# Mutating an antibody Fv against a DUF4263 domain protein

A helical phenylalanine, ringed by side chains from both antibody chains, was the most distinctive residue of this site on a DUF4263 domain-containing protein from Gammaproteobacteria. All structures and outcomes here were computed, and none was tested by experiment.

Target sequence: MAIDDFKHILMFQSHETENVFHELIEKHPILLDVYGHCESKPKLRYPQGELSPIGKSYLEPDFIVSYSDQSYKLVELERASKNVVTRQGQPRAEVGQAIFQTAEWVHYIREHYGLIRSRYPGIHTKYKTSVIMSRSTQASFRGVTDMNRYKELVIQQFSIDEILTYDDLFDRACTAYTILTGLSPHRI

Starting Fv: VH: QVQLQESGPGLVKPSETLSLTCTVSGYSISDGSHWGWIRQPPGKGLEWIGSIESDGNTNYNPSLKTRVTISVDTSKNQFSLKLSSVTAADTAVYYCARVVMMDMMMLGLTLILVDIWGQGTMVTVSS VL: QSALTQPPSASGSPGQSVTISCTGTSSDVVYQNLVSWYQQHPGKAPKLMIYEASKRFSGVPDRFSGSKSGNTASLTVSGLQAEDEADYYCSSATSDDNLVFGGGTKLTVL

Predicted starting complex, target first:
Amino acid sequence: MAIDDFKHILMFQSHETENVFHELIEKHPILLDVYGHCESKPKLRYPQGELSPIGKSYLEPDFIVSYSDQSYKLVELERASKNVVTRQGQPRAEVGQAIFQTAEWVHYIREHYGLIRSRYPGIHTKYKTSVIMSRSTQASFRGVTDMNRYKELVIQQFSIDEILTYDDLFDRACTAYTILTGLSPHRI
Amino acid sequence: QVQLQESGPGLVKPSETLSLTCTVSGYSISDGSHWGWIRQPPGKGLEWIGSIESDGNTNYNPSLKTRVTISVDTSKNQFSLKLSSVTAADTAVYYCARVVMMDMMMLGLTLILVDIWGQGTMVTVSS
Amino acid sequence: QSALTQPPSASGSPGQSVTISCTGTSSDVVYQNLVSWYQQHPGKAPKLMIYEASKRFSGVPDRFSGSKSGNTASLTVSGLQAEDEADYYCSSATSDDNLVFGGGTKLTVL
């Protein structure tokens, strides 16, 4: 059911905005994370009279996933249709923009944990940042010979904890489905 | 809504090059899809010609590979087919297509299908 | 020659069910759950009906169903209607990421 809906979006609607994936995950949070509690579009508000370094009154991750050990994952979704790599082998500007948003969240948590401590106890010490964008194709990666090693370079260079394509997320969801049910998600 | 429309000459002389263009509307060709050509001789079945990714990567039917060139013009939102050294056997309706290609990693296979077809254009090879 | 074998024709009366087969070899392009089915009316482009052997494409009536067993995929049209008279093609992928089509089946509604 949910796996089939995800596959349908990847196959036929990946040119749409990232909202199509956001709505799917809101409906089926298990597609994003099997173990955590997913909160959609939580607001991290600045104190009255204060703005972010770039003029925002609040930050809005696409998701915050909360785990029972008081650890967290903060998630940003971007378009599936955008390439990850330039012709020169560098991450595209959209990758940098997504990572910068996650850096804003980290900076907020460091400065304003007291405002969110009751909602997210422990988030200041136990969090990971994640960006989901693009597809796992040669076009998206400009013929990079090893997509996973390229993602490791991006992680190392930009202080992001995780960068996934929507194909990566789909594969993760399929694996979890098989482990939890013993059934193939691709049964006819 | 994505639409595909073939254009090009309906008559080509033997030994010459068949040249067709597909204009894509409702979708940017550079946004990471696959684009293909399929043909159908009169009264006969469908035959895959090949496909191209937005980065220029191509896959051609091995039986046609030596005569086929598929290319992309992102500035015009078009892709094209050239088939060289044509004979009467190349007379067919030619369709351009959006090709869905998805790696089914858990199965170790690739899913390939066509979800959008052009209307088709008849090309006759005759002297 | 096509690696996917379909019967050249099939027929049925209105309201009946008709099944069209698509058979490959065990090392062939008809592999597990990756067969698609296309419908083509005369003078028209084909359109996708079924993918992954059994999944209906958007807008396809539920009287069209697909299945597979071993090397054989099957398309079943139940409650046959006059507009179902068309050519039907199965397809699958080769190991080098090309499509292959079956030879097609002409479905006649009697």

Numbering runs sequentially along each chain, without an antibody scheme. Binder residues carry VH or VL, and unprefixed residues belong to the target.

That phenylalanine was F12. In the starting model, VH V100 and VL Y51 lay against both it and M11, while VL E52 and VL K55 formed salt bridges with nearby K7 and D4, respectively. Elsewhere, CDR-H1 reached S81 and CDR-H2 reached A139. Each candidate was made from the best design so far, the incumbent, and compared with it.

1. With VH G32L, VH D55S and VH M105P, the Fv was predicted to bind more avidly. The glycine had made no lasting contact, whereas the leucine nestled among S81, K82, N83, R135, A139 and S140 and formed a main-chain hydrogen bond with S81. VH D31 also gained contact with K82. The serine stayed against A139, and the proline gave up the methionine's faint touch on D171. Filling space with leucine seemed the likeliest benefit, though this candidate could not separate the mutations. All three were kept.

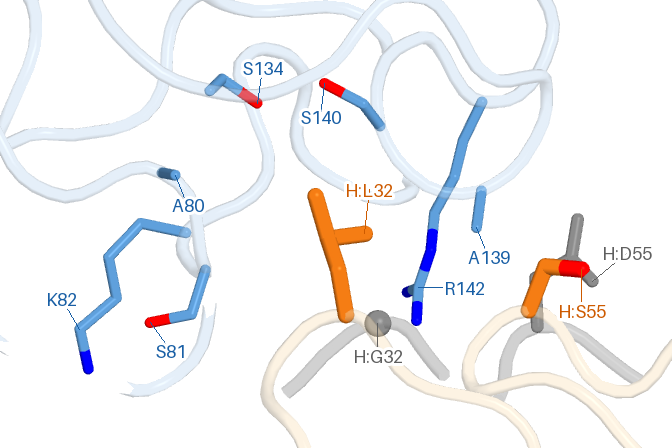
VH G32L and VH D55S near S81, K82, A139 and S140, with old side chains gray, new ones orange and target residues blue. Each close-up shows one of several predicted models, with close polar atoms joined by dashes; the text follows the consensus of the predictions, so the two can differ.

2. Applied to this incumbent, VL Y51M was predicted to be severely detrimental to binding. The framework tyrosine had rested on M11 and F12, and with methionine there the Fv could not be placed reliably. A flexible chain was probably a poor substitute for a broad ring against this hydrophobic patch. The tyrosine stayed.

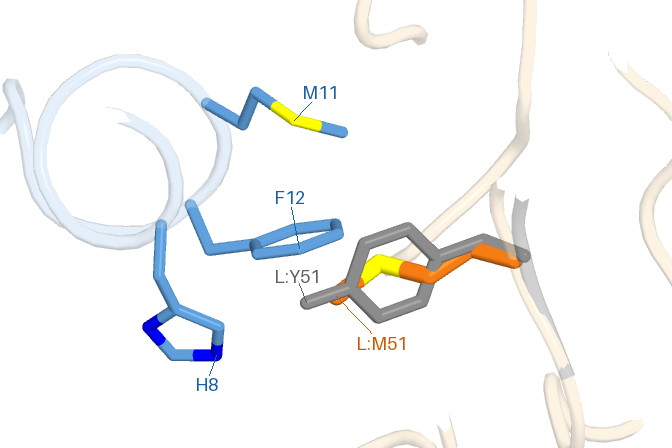
VL Y51M superposed on the incumbent's pose, beside H8, M11 and F12.

3. On VH M104E, the prediction was that binding went up. This CDR-H3 methionine had only grazed K7, but glutamate formed a salt bridge with it. An acid of similar reach apparently suited the lysine better, and the mutation was carried forward.

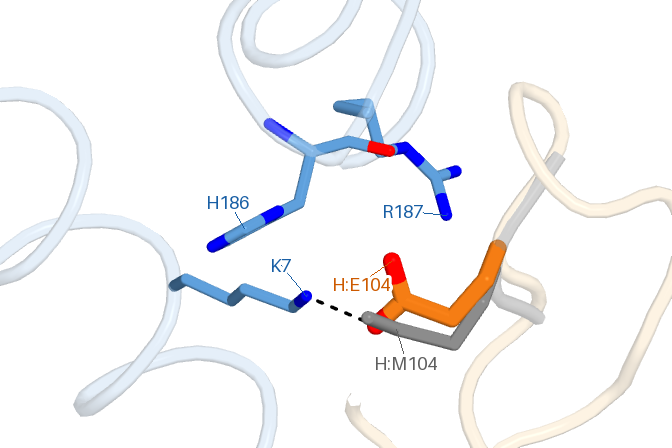
VH M104E with K7, H186 and R187.

4. By the model's reckoning, the VH E53D variant was a stronger binder than the incumbent. Shortening this CDR-H2 acid reduced its own contact with A139, but VH S55 gained a hydrogen bond to the A139 backbone. The smaller side chain may have let the loop settle more favorably. This candidate became the incumbent.

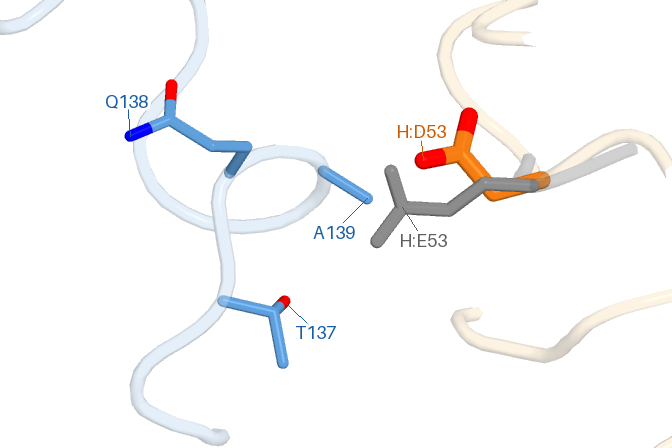
VH E53D beside T137, Q138 and A139.

5. Incorporating VH S54L, VL N33M and VL K55R sharply reduced predicted affinity. The leucine lost the serine's light contacts with A139 and R142, and the methionine in CDR-L1 lost the asparagine's packing against I188. The arginine in CDR-L2 preserved the bridge to D4 but brought its positive charge close to K7. Lost packing and repulsion could both have contributed, and the set was discarded.

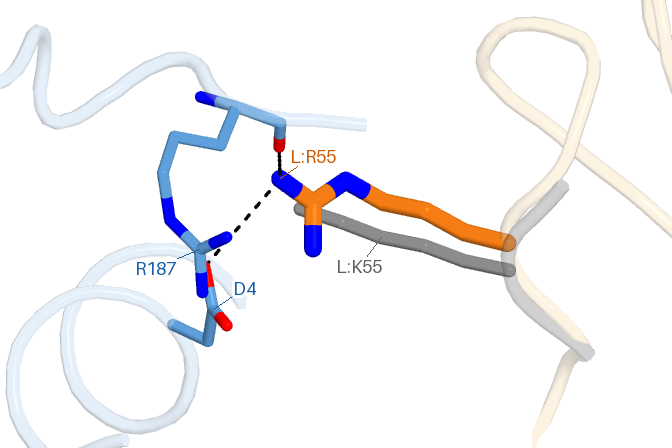
VL K55R with D4 and R187.

6. With VH L32G, the Fv was expected to bind far less avidly. Restoring glycine removed the side chain lodged between the S81 loop and A139, and no dependable pose emerged. This reversion isolated the leucine's importance, which plausibly came from both filling space and restraining CDR-H1. The leucine was retained.

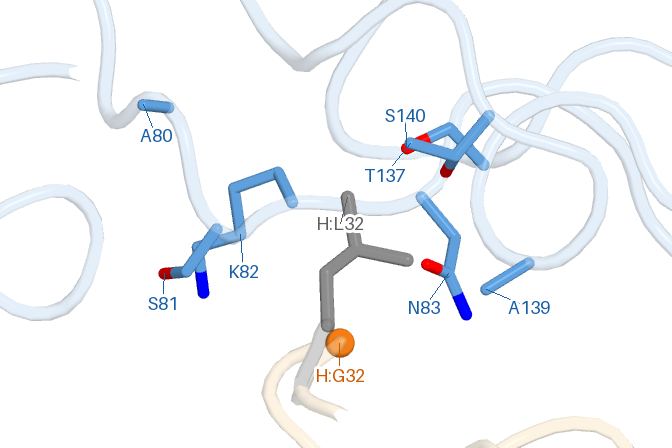
VH L32G among S81, K82, N83, A139 and S140.

7. Applied together, VH D31Q, VH L32R and VL K55Y were predicted to be highly detrimental. They removed the charges that had paired with K82 and D4, and put a long, charged side chain where the leucine had fitted. The resulting complex was too uncertain to show which change mattered most, and the incumbent stood.

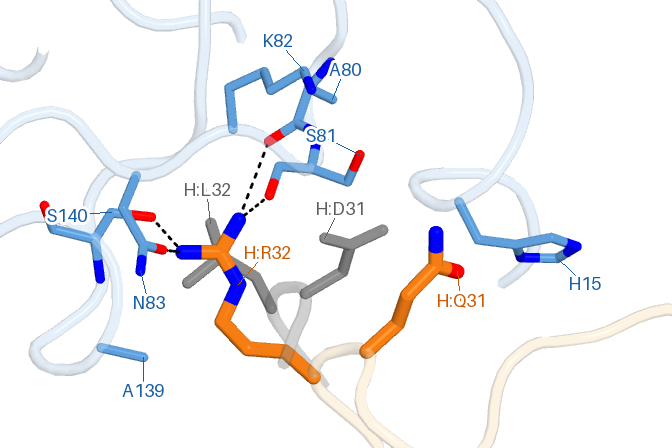
VH L32R and VH D31Q near H15, S81, K82 and N83.

8. For VH M102F, VH D103K and VL D97N, computed binding went up. The phenylalanine occupied the methionine's place against K7, L10, M11 and F170, where a rigid ring may have fitted more snugly. Further along CDR-H3, VH P105 gained packing against F170 and D171, and VH M106 against P185. The other two positions made no persistent contact before or after, although indirect effects of removing their acids could not be excluded. All three mutations entered the incumbent.

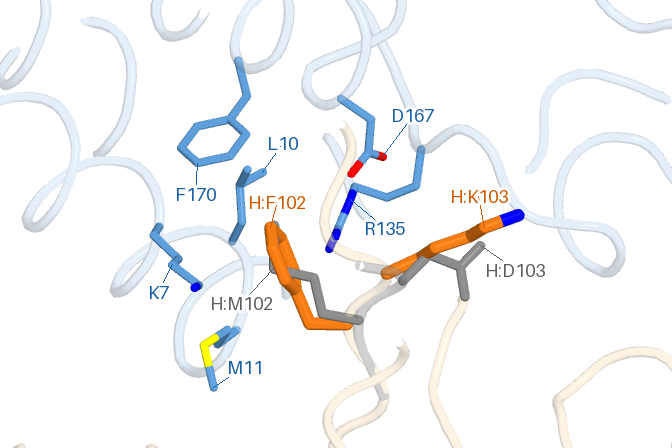
VH M102F and VH D103K with K7, L10, M11, D167 and F170.

9. Incorporating VH E104W, VH P105Y and VL E52W greatly reduced modelled affinity. Both glutamates had formed salt bridges with K7, and the proline had lain against F170 and D171. There was no trustworthy pose to inspect, but bulky aromatics presumably crowded the region while depriving K7 of its partners. None was kept.

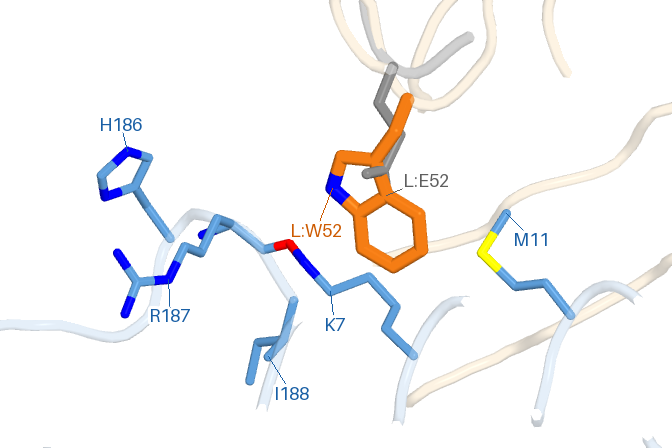
VL E52W near K7, M11, H186 and I188.

10. With VH D53W, VH V100L and VH F102L, the Fv was predicted to bind much less avidly. The tryptophan lost the aspartate's contact with A139, and the whole binder adopted a different pose. Both CDR-H3 positions left the patch around M11, with VH L100 meeting T178 and I179 and VH L102 meeting V34, Y35 and I179. These new contacts probably reflected a spoiled fit at the original site. The incumbent remained.

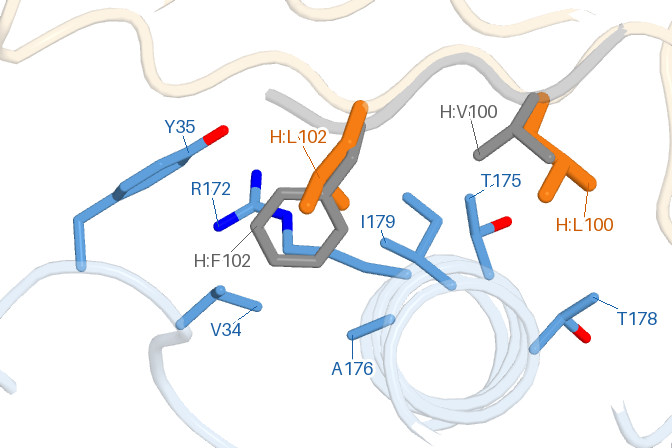
VH F102L and VH V100L near V34, Y35, T178 and I179, with the incumbent superposed on the candidate's pose.

11. Applied alone, VL F57E was predicted to be detrimental to binding. The CDR-L2 phenylalanine had packed against F12, whereas glutamate only skimmed H8 and F12. The contact between VH M106 and P185 also disappeared. A carboxylate was likely a poor neighbor for the target's aromatic ring, and the phenylalanine was retained.

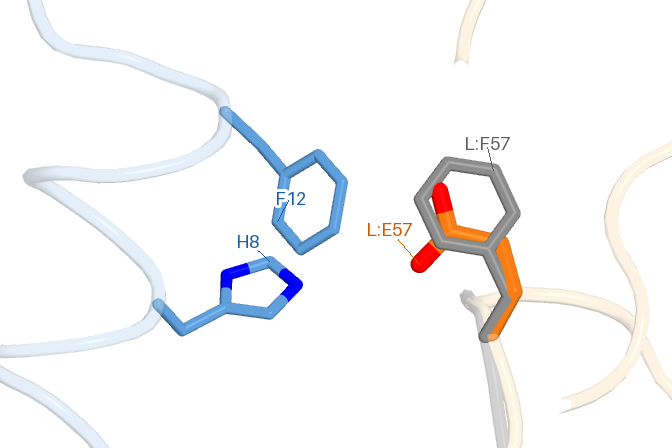
VL F57E beside H8 and F12.

12. As for VH L107S, predicted binding stayed roughly where it was. Neither residue at this CDR-H3 position engaged the target steadily. VH M106 again lost P185, suggesting that this contact counted for little here or in the previous candidate. The mutation was not adopted.

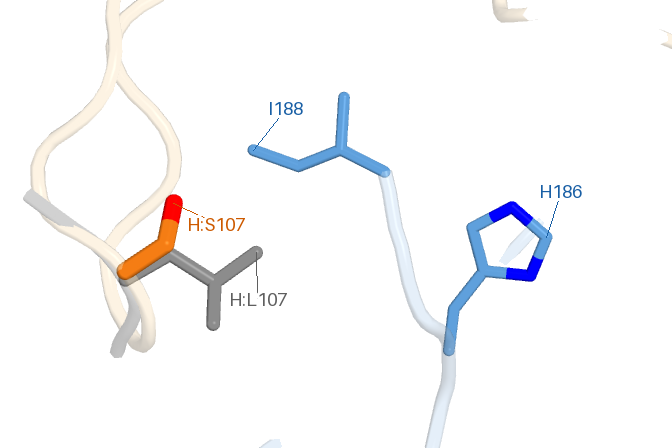
VH L107S with H186 and I188.

13. By the model's reckoning, the variant with VH S54D, VH S55F and VH E104Q was a weaker binder than the incumbent. The new aspartate merely brushed R87, A139 and R142. The phenylalanine lay against A139 and R142 but forfeited the serine's hydrogen bond, and VH D53 lost its packing with A139. Glutamine reduced the K7 salt bridge to a glancing contact, much like the earlier methionine. The polar losses may have outweighed the added packing, and the incumbent held.

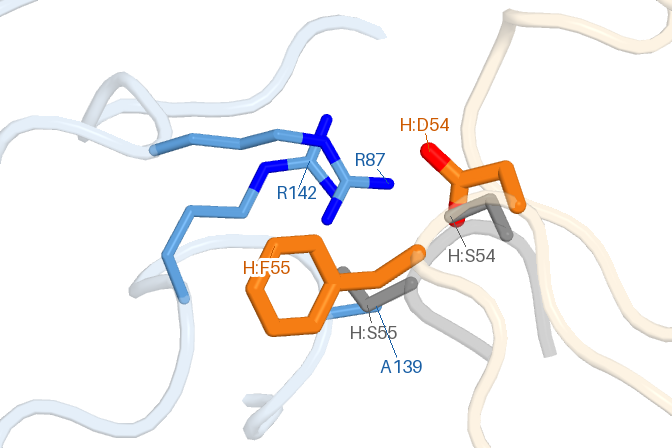
VH S55F and VH S54D with R87, A139 and R142.

14. Incorporating VH L32F, VH F102S and VH L107Y cut predicted affinity steeply. The model found no convincing placement, so the cause remained open. Phenylalanine may have been too large for the leucine's niche by S81, and serine too small and polar to cover L10, M11 and F170. VH L107 had no stable contact to lose. The set was dropped.

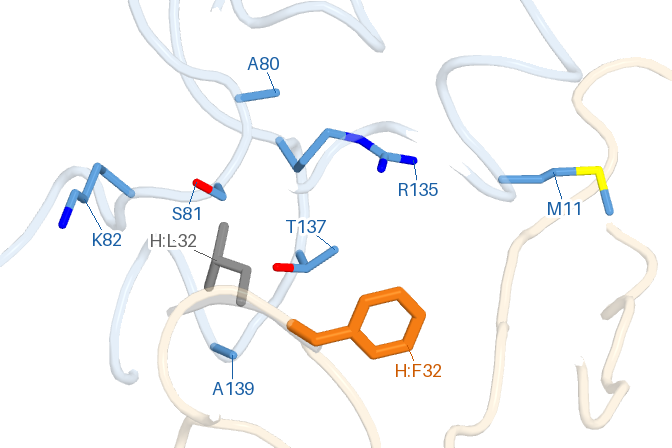
VH L32F superposed on the incumbent's pose, near S81, K82, R135 and A139.

15. With VH D31E, VH V100M and VH D115F, the Fv was expected to bind less avidly. Local contacts did not explain this: glutamate kept the K82 bridge and added a hydrogen bond to S81, methionine still met M11 and F12, and phenylalanine still met F12. Elsewhere, however, VH R98 lost its hydrogen bond to the F12 backbone, VH L111 left M11, and VL K55 lost its bridge to D4. The larger side chains perhaps displaced their neighbors, and they were not kept.

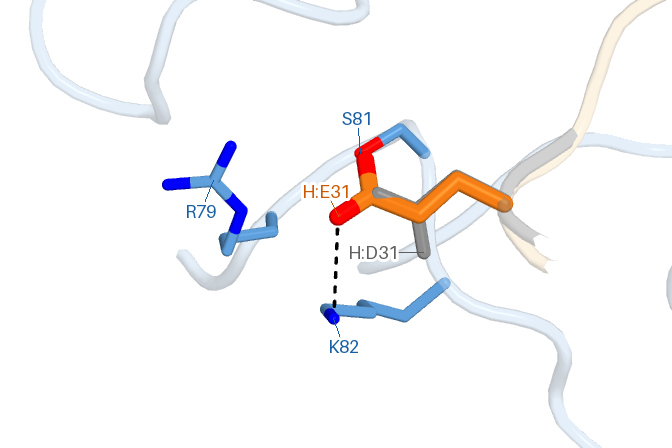
VH D31E beside R79, S81 and K82.

The best design was candidate 8, predicted to bind far better than the starting Fv. It carried VH G32L, VH E53D, VH D55S, VH M102F, VH D103K, VH M104E, VH M105P and VL D97N.

Final Fv: VH: QVQLQESGPGLVKPSETLSLTCTVSGYSISDLSHWGWIRQPPGKGLEWIGSIDSSGNTNYNPSLKTRVTISVDTSKNQFSLKLSSVTAADTAVYYCARVVMFKEPMLGLTLILVDIWGQGTMVTVSS VL: QSALTQPPSASGSPGQSVTISCTGTSSDVVYQNLVSWYQQHPGKAPKLMIYEASKRFSGVPDRFSGSKSGNTASLTVSGLQAEDEADYYCSSATSDNNLVFGGGTKLTVL

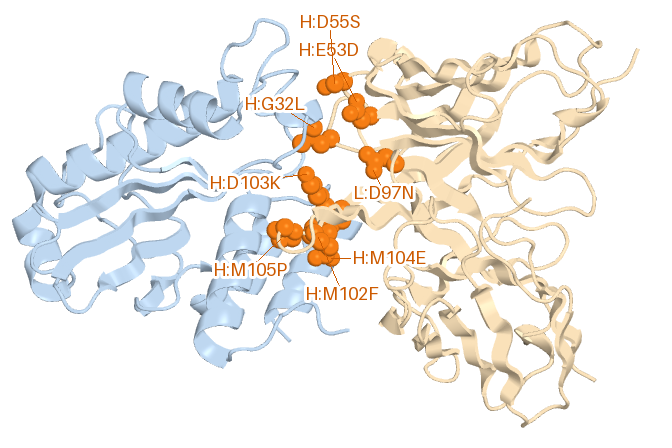
The final complex, with the target pale blue, the binder pale orange and side chains that differ from the start shown as orange spheres.

Overall, the predictions favored a binder that covered M11 and F12 with hydrophobic side chains, notably the aromatic rings of VL Y51 and VL F57, and placed VH L32 between the S81 loop and A139. They also favored an acid at VH 104 facing K7 and the short VH D53 beside A139. Single mutations supported each of these choices.

Evidence from combined mutations pointed more tentatively to a compact VH V100, an aromatic VH F102 against L10 and F170, and a small hydrogen-bond donor at VH 55. The same held for pairing VH D31 with K82, VL E52 with K7 and VL K55 with D4. The predictions argued against emptying the leucine's niche, stripping aromatic cover from F12, neutralizing the salt bridges or enlarging several already packed side chains at once.